# Reading the interface between a minibinder and a MarR family regulator

The starting design is a helical minibinder of 94 residues, and its target is a MarR family winged helix-turn-helix transcriptional regulator from Alphaproteobacteria.

Target sequence: MVSKTPPDKGASAGQDDAPTRGQPRFGGFPIEDATRHLSNFYAGAQPDARSVAYFRTTRALVVAARRWRKLANDKVRSVGQSMARWETMYLLACARDDLSQRELARLIGVEGPTMVQMLNALERDGLIVRSQSQVDRRVVHNRITEKGREATRDIMAITNELRADILQDIPPEKLAIALEVLEQIHARLDDYC

Starting binder: SKTIMLLMFLDDILAILDKLDRLIDMDGPDKKTAKELHEKIIFFLQALIELMKKYFGKEYPEEIKEFEELFEKAKKNPKYLDEILDKINKFLEQ

Backbone model:
């Protein structure tokens, strides 16, 4: 599930619109049917002013994070790296113990086969070492190499330059307030873990 | 309001695009999975544009026309997805 909104469940009962022939389809599902279901799912959202402010706040957080990742990734891809490679190596560099591919997939939020493809590429480039667990032979542990640590630092230098470019005209006192608010949000989210 | 509803729908599409972008970044992604995600984005983006045309086509015909033209490009080339979604976001937030 890739959405923060509830899955499309319990769409309005009793709506009976025949699908329009010739409409684009996805998996046998006509687009007119999708449009009707999605419109019905969202149509009851008439929140008060407080709820709108909350929606806009969480939306701003998510959109900014996505746009930051996209821009940062564009910059690091120009030197043959990516933010996904950086995230993987950074987690390995910060871990006290070697991490399994299952743990990495969970932390990064990708499917297991996708994580294996990334780890194989990193190993091929000499950025990590992969080894079979002596405790559970189905588990493969991953450890960052010194070459991997150097690549991580090089990526960080690129992203630090980008941070300065984006943030340098924001007064430091406003950044401090923003950070305090984000830390409070993080603390509240930890209650749900 | 209709605008809040459309922003919620847009955000669901953006979540799928984020998954596609992360998959592409993973060095040698399963091209079948990437194609499936792209097709899913196109399907829902078409639905979003149809809803926007329904709600805003009379008042904002030139903007809707621009979205439809960019959508046709995005169907063929995923690089236009960021452009159209950014423009739709700006339109809905004004």
């Amino acid at each position: 599930m890739v959405s923060k909104t509830p899955p499309d469940k319990g769409a309005s009962a009793g709506q009976d619109d025949a699908p329009t022939r010739g409409q684009p389809r996805f998996g046998g599902f006509p687009i007119e049917d999708a449009t009707r279901h999605l419109s019905n799912f969202y149509a009851g959202a008439q929140p008060d002013a407080r709820s709108v402010a909350y929606f806009r706040t969480t939306r701003a957080l998510v959109v900014a994070a996505r746009r930051w990742r996209k821009l940062a990734n564009d910059k690091v891809r120009s030197v043959g790296q990516s933010m996904a490679r950086w995230e993987t190596m950074y987690l390995l560099a910060c871990a006290r113990d070697d991490l399994s591919q299952r743990e990495l997939a969970r932390l990064i939020g990708v499917e297991g086969p996708t994580m294996v493809q990334m780890l194989n590429a990193l190993e091929r480039d000499g950025l990590i070492v992969r080894s079979q667990s002596q405790v559970d032979r189905r588990v493969v542990h991953n450890r960052i190499t010194e070459k991997g640590r150097e690549a991580t630092r090089d990526i960080m230098a690129i992203t630090n330059e980008l941070r300065a470019d984006i943030l340098q005209d924001i007064p430091p006192e406003k950044l401090a307030i923003a950070l305090e608010v984000l830390e409070q949000i993080h603390a509240r989210l930890d209650d749900y873990c | 309001s209709k605008t809040i509803m459309l922003l919620m729908f847009l955000d669901d599409i953006l979540a799928i695009l984020d998954k596609l972008d992360r998959l592409i970044d993973m060095d040698g992604p399963d091209k079948k999975t990437a194609k499936e995600l792209h097709e899913k984005i196109i399907f829902f983006l078409q639905a979003l544009i149809e809803l926007m045309k329904k709600y805003f086509g009379k008042e904002y015909p030139e903007e809707i026309k621009e979205f439809e033209e960019l959508f046709e490009k995005a169907k063929k080339n995923p690089k236009y997805l960021d452009e159209i979604l950014d423009k739709i976001n700006k339109f809905l937030e004004q």

The binder's first helix lays I4, M5, L7, M8 and F9 against a largely nonpolar surface around the target's Y42 and F55. Farther along, its acidic side chains join those of helix 4 in facing a basic stretch from target R59 to R77. The loop after helix 1 reaches target M118 and R85, while helix 2 lies along the target from R25 to S39.

All structures and binding effects here are computed, and it would take experiments to confirm them. Each mutant is compared with the baseline, the best design up to that point.

## 1. What do I24D and D86W do together?

Computed binding stays about level, and the baseline stands. In helix 4, the binder trades a salt bridge to target R67 for a tryptophan resting against that arginine, perhaps an even exchange. Binder I24 only grazes target R77, so little is lost when aspartate finds no lasting partner.

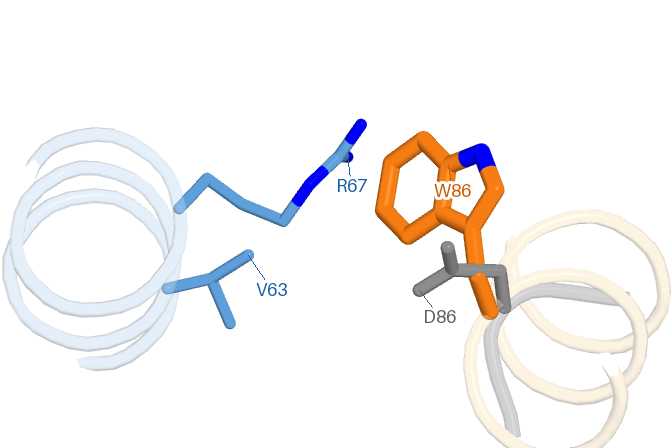
D86W is shown with the old side chain in gray, the new one in orange, and target V63 and R67 in blue. In every panel, a dashed line is a polar contact in that particular model; the text follows the consensus of the predictions, so the two can differ.

## 2. How much does the extra methylene of D25E matter?

This mutant is expected to be a far stronger binder, and it becomes the baseline. At the end of helix 1, aspartate pairs with target R69 and R77 and hydrogen-bonds to N73. Glutamate keeps the R69 bridge, lies against N73 and hydrogen-bonds to the backbone of target A84, while its own backbone bonds to target S82. The charge is the same, so longer reach is the likely explanation.

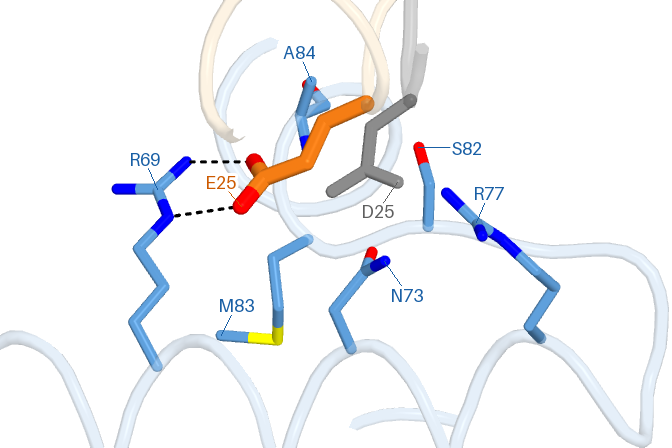
D25E appears among target R69, N73, R77, S82, M83 and A84.

## 3. What about the same swap in helix 4, D82E?

Predicted binding hardly moves, so aspartate stays. In the baseline it forms a salt bridge with target K70, whereas glutamate pairs with R66 and R67. This basic patch seems able to accommodate either length of acid.

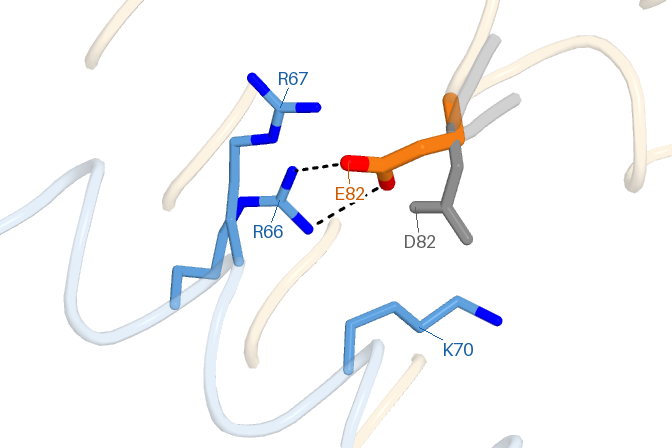
D82E faces target R66, R67 and K70.

## 4. Where do F9M and E50H take the design?

The pair is predicted to improve binding, and both changes carry forward. In helix 1, methionine keeps phenylalanine's contact with target Y42 but gives up L38. In helix 2, histidine leans on target T35, where glutamate makes a hydrogen bond. Binder I4 also gains target P47, and M5 gains target S39 and Q46. Helix 1 may be settling more closely, though neither change can be credited alone.

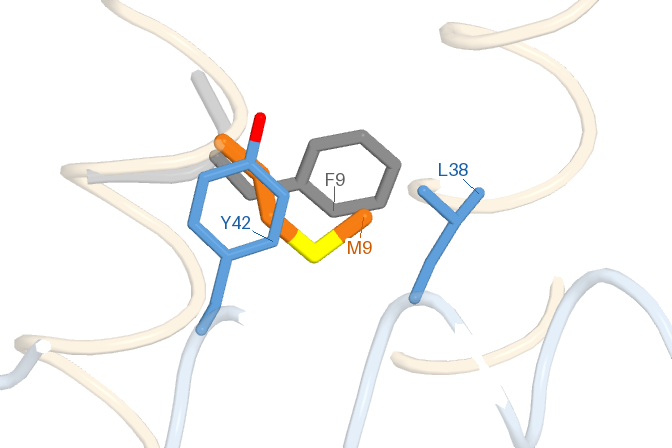
F9M sits beside target L38 and Y42.

## 5. How does the interface respond to D21E and F43K?

Computed binding goes down, and neither change is kept. Either acid at binder position 21 bridges to target R66 and K70, although glutamate lies less snugly against K70. In helix 2, phenylalanine touches target F26 and A34, while lysine retains only F26. Placing a charge on this nonpolar patch is a plausible cost, but the two effects are not separated.

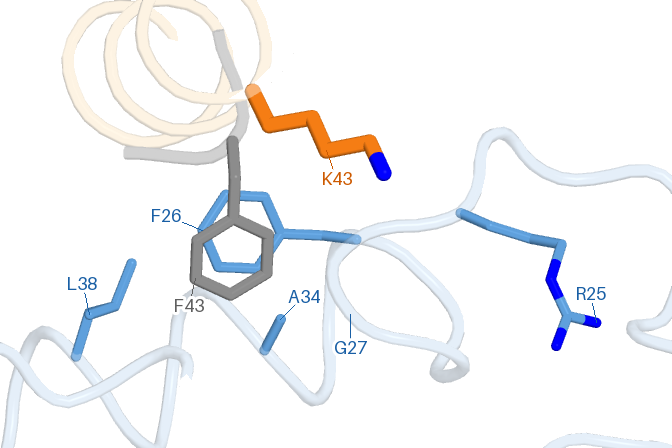
F43K is drawn with target R25, F26, G27, A34 and L38.

## 6. What follows from M26L with L51G?

A far weaker binder is expected, so the baseline holds. The loop methionine reaches target V110, T114, M115 and M118, whereas branched leucine meets only T114 and M118. In helix 2, glycine removes the side chain that covers target T35 and S39, and it may also loosen the helix. Either loss could matter.

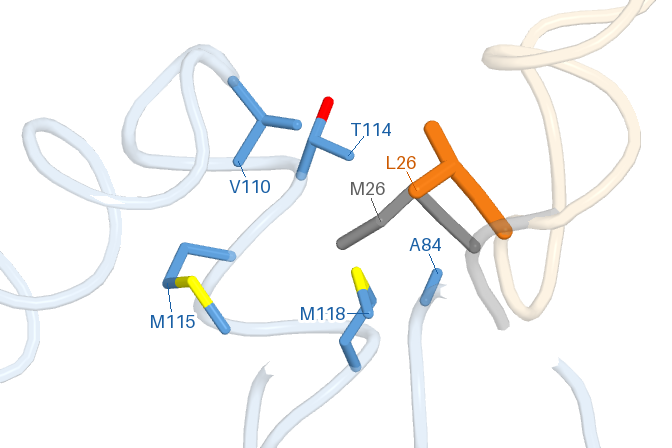
M26L is seen with target A84, V110, T114, M115 and M118.

## 7. And T3M with L7V, early in helix 1?

These changes are predicted to impair binding and are dropped. Binder position 3 has no persistent contact as either residue, and valine at 7 meets target F55 and R59 just as leucine does. Those contacts do not explain the decline, though binder M5 does lose target Q46. Valine's lower preference for helices may contribute.

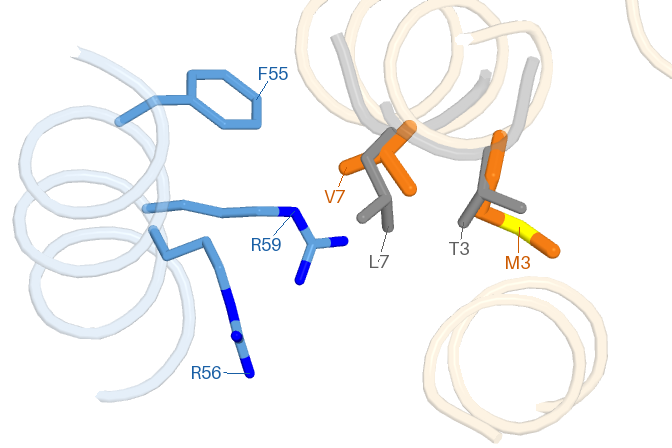
L7V and T3M are shown with target F55, R56 and R59.

## 8. What happens when L51G comes with L10Y?

Computed binding falls steeply, leaving the baseline in place. Binder position 10 only brushes target R59, as leucine or tyrosine. Glycine again abandons target T35 and S39, and binder I4 and M5 lose some contacts too. Two large declines sharing L51G suggest that this leucine matters, although it is never changed alone.

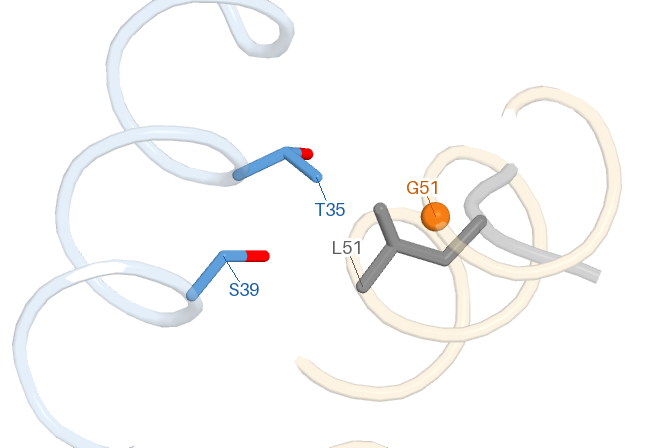
L51G lies opposite target T35 and S39.

## 9. How do P29L and F44I fare?

They are predicted to impair binding severely, and both are discarded. In helix 2, phenylalanine rests on target L38, which the shorter isoleucine fails to engage. In the loop, leucine loses proline's faint contact with target T114 and Q117. The cost could come from lost nonpolar packing, a less rigid loop, or both.

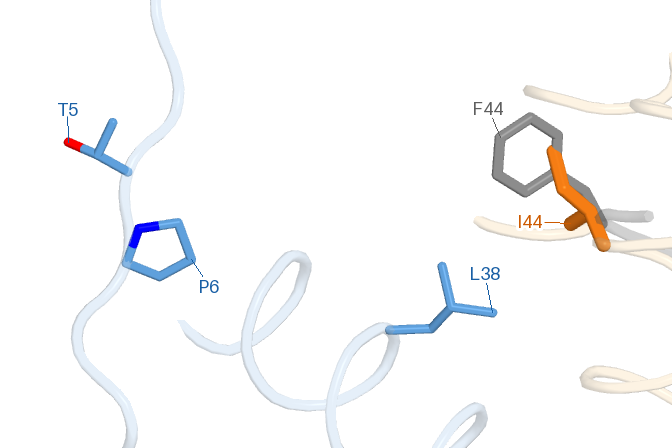
F44I is pictured with target L38, T5 and P6.

## 10. What should we expect of M5N and K19Y?

This mutant is expected to be a much weaker binder and is set aside. Binder M5 spreads across target S39, Y42, A43 and Q46, but short, polar asparagine keeps only Y42. Its neighbors I4 and M8 lose contacts as well. Binder position 19 has no stable partner before or after, so suspicion falls mainly on M5N.

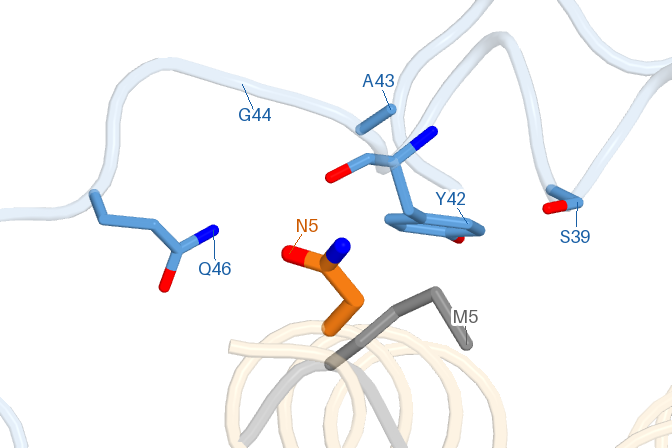
M5N appears with target S39, Y42, A43, G44 and Q46.

## 11. What is the effect of I4M and D12N?

Computed binding goes down, so the baseline is retained. Methionine at 4 keeps target P47 and F55 but loses V52. Asparagine at 12 gives up both aspartate's hydrogen bond and its packing with target Y42, perhaps because a carboxylate better accepts a bond from the tyrosine hydroxyl. The whole binder also shifts on the target, which makes the cause harder to assign.

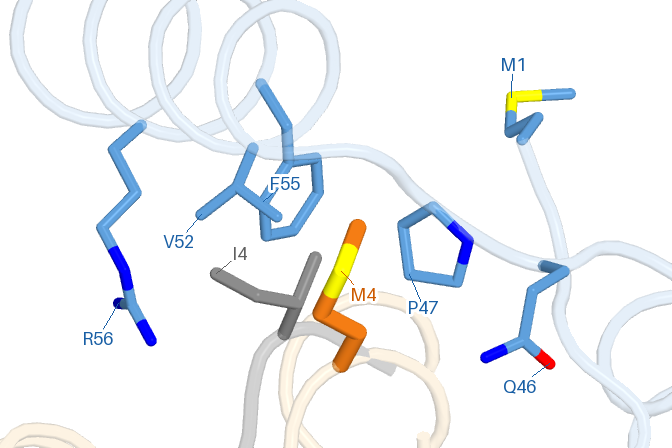
I4M is shown with target residues including P47, V52 and F55.

## 12. How do the branched side chains of M8I and L17V fit?

Binding is predicted to be about the same, and neither is adopted. Isoleucine at 8 lets go of target A45 and P47 but still meets Y42, Q46 and F55, which may be enough. Valine at 17 loses leucine's contact with target R66. Elsewhere, binder M9 gains target L38 and the backbone of I24 bonds to target R77, possibly compensating.

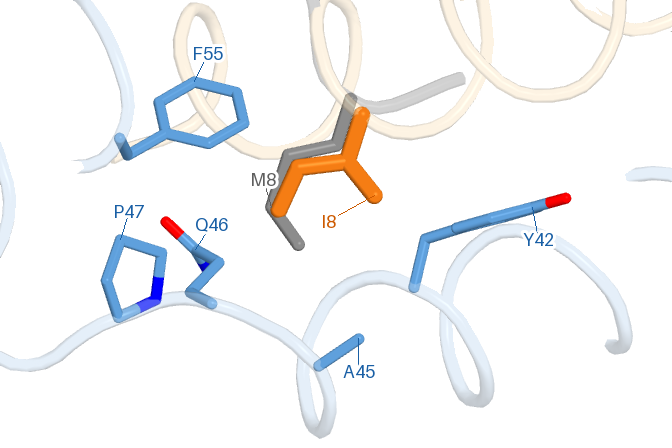
M8I sits among target Y42, A45, Q46, P47 and F55.

## 13. What does the added charge of N89D do?

Computed binding is essentially unchanged, and asparagine remains. In helix 4, a hydrogen bond to target R59 becomes a salt bridge. That arginine already pairs with binder D11 and E93 in the starting design, so another acid may have little to add.

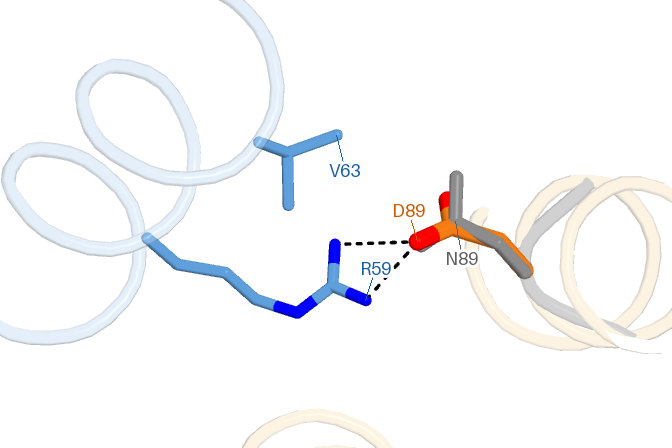
N89D is drawn beside target R59 and V63.

## 14. What comes of L17A with I24M?

The mutant is expected to be a stronger binder and becomes the baseline. Both changes lie in helix 1. Alanine only skims target R66, where leucine makes fuller contact, and M24 forms a backbone hydrogen bond to target R77. That bond also appears in mutant 12 without a gain, so the contacts do not fully explain this result or show which change is responsible.

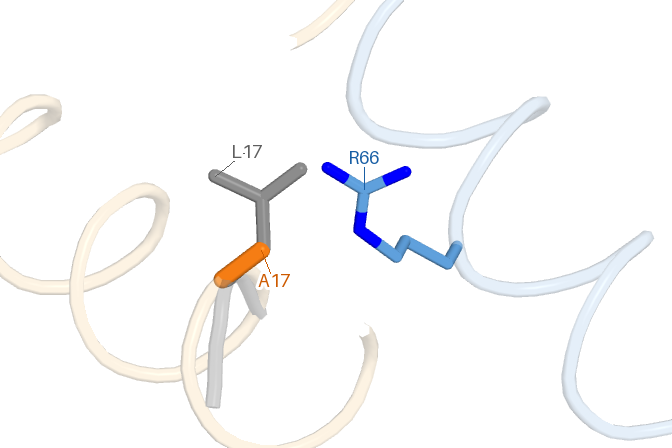
L17A is seen next to target R66.

## 15. Where do A17V and D27Q lead?

Together they are predicted to impair binding, and the baseline stays. In the loop, neutral glutamine loses the salt bridge to target R85 and exchanges M118 for Q117, while keeping A121. Valine at 17 makes no lasting contact, and binder D21 and M24 lose their bonds to target R66 and R77, respectively. The missing charge is a likely cost, but replacing alanine may matter too.

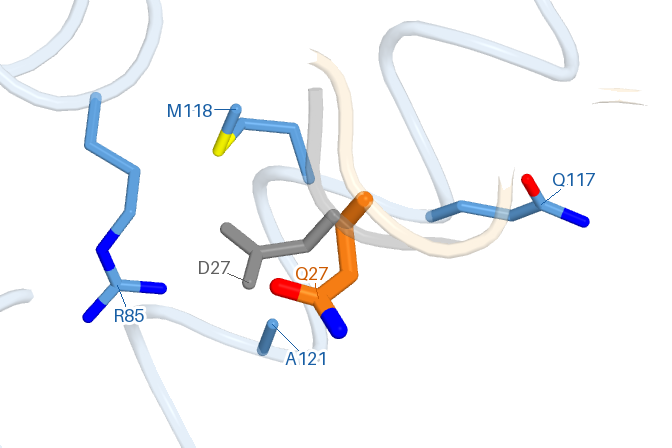
D27Q appears with target R85, Q117, M118 and A121.

## 16. How do M5G and D82P play out?

Computed binding goes down, and neither change is retained. Glycine reduces methionine's broad contact to a light touch on target Y42, and binder I4 and M8 again lose contacts. Proline removes the salt bridges from helix 4 to target R66 and K70. Both new residues tend to destabilize helices, which may add to the loss.

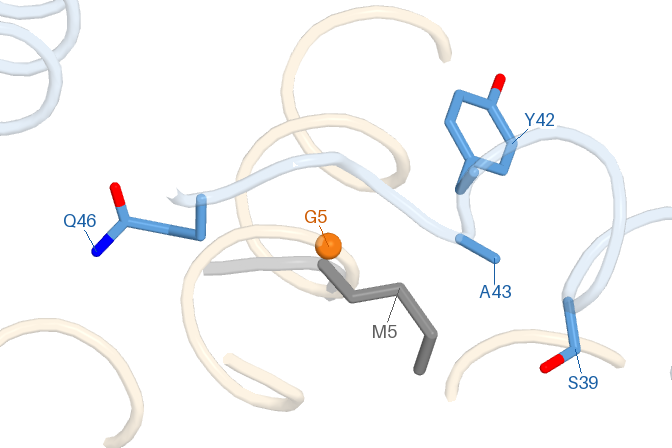
M5G is pictured with target S39, Y42, A43 and Q46.

## What does this target want from a binder?

The best design is mutant 14, which carries F9M, L17A, I24M, D25E and E50H. It is expected to be a far stronger binder than the starting design, and its interface is modelled with confidence.

Final binder: SKTIMLLMMLDDILAIADKLDRLMEMDGPDKKTAKELHEKIIFFLQALIHLMKKYFGKEYPEEIKEFEELFEKAKKNPKYLDEILDKINKFLEQ

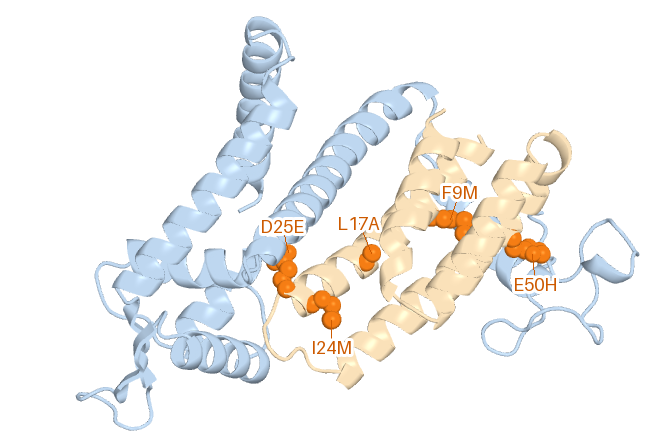
The whole final complex shows the target in pale blue, the binder in pale orange, and side chains that differ from the start as orange spheres.

The predictions favor substantial nonpolar side chains on the first two helices: binder I4, M5 and L7 on the surface around target Y42 and F55, F43 against target F26, F44 against L38, and L51 over T35 and S39. In the loop, they favor methionine at 26, reaching toward target V110 and M118. Binder position 8 appears to accept methionine or isoleucine. M9 with H50, and A17 with M24, are supported only as pairs.

Among the binder's polar positions, the clearest preference is for glutamate at 25, which reaches both target R69 and the backbone of A84. Aspartate is also favored at 12, for target Y42, and at 27, for target R85. Either acid serves at binder position 82, and an extra charge at 89 brings no predicted gain.

The predictions argue against shrinking the main nonpolar anchors or making them polar, against neutralizing binder D12 or D27, and against putting glycine or proline in the contacting helices. These cautions come from paired changes, so each residue's share remains an inference.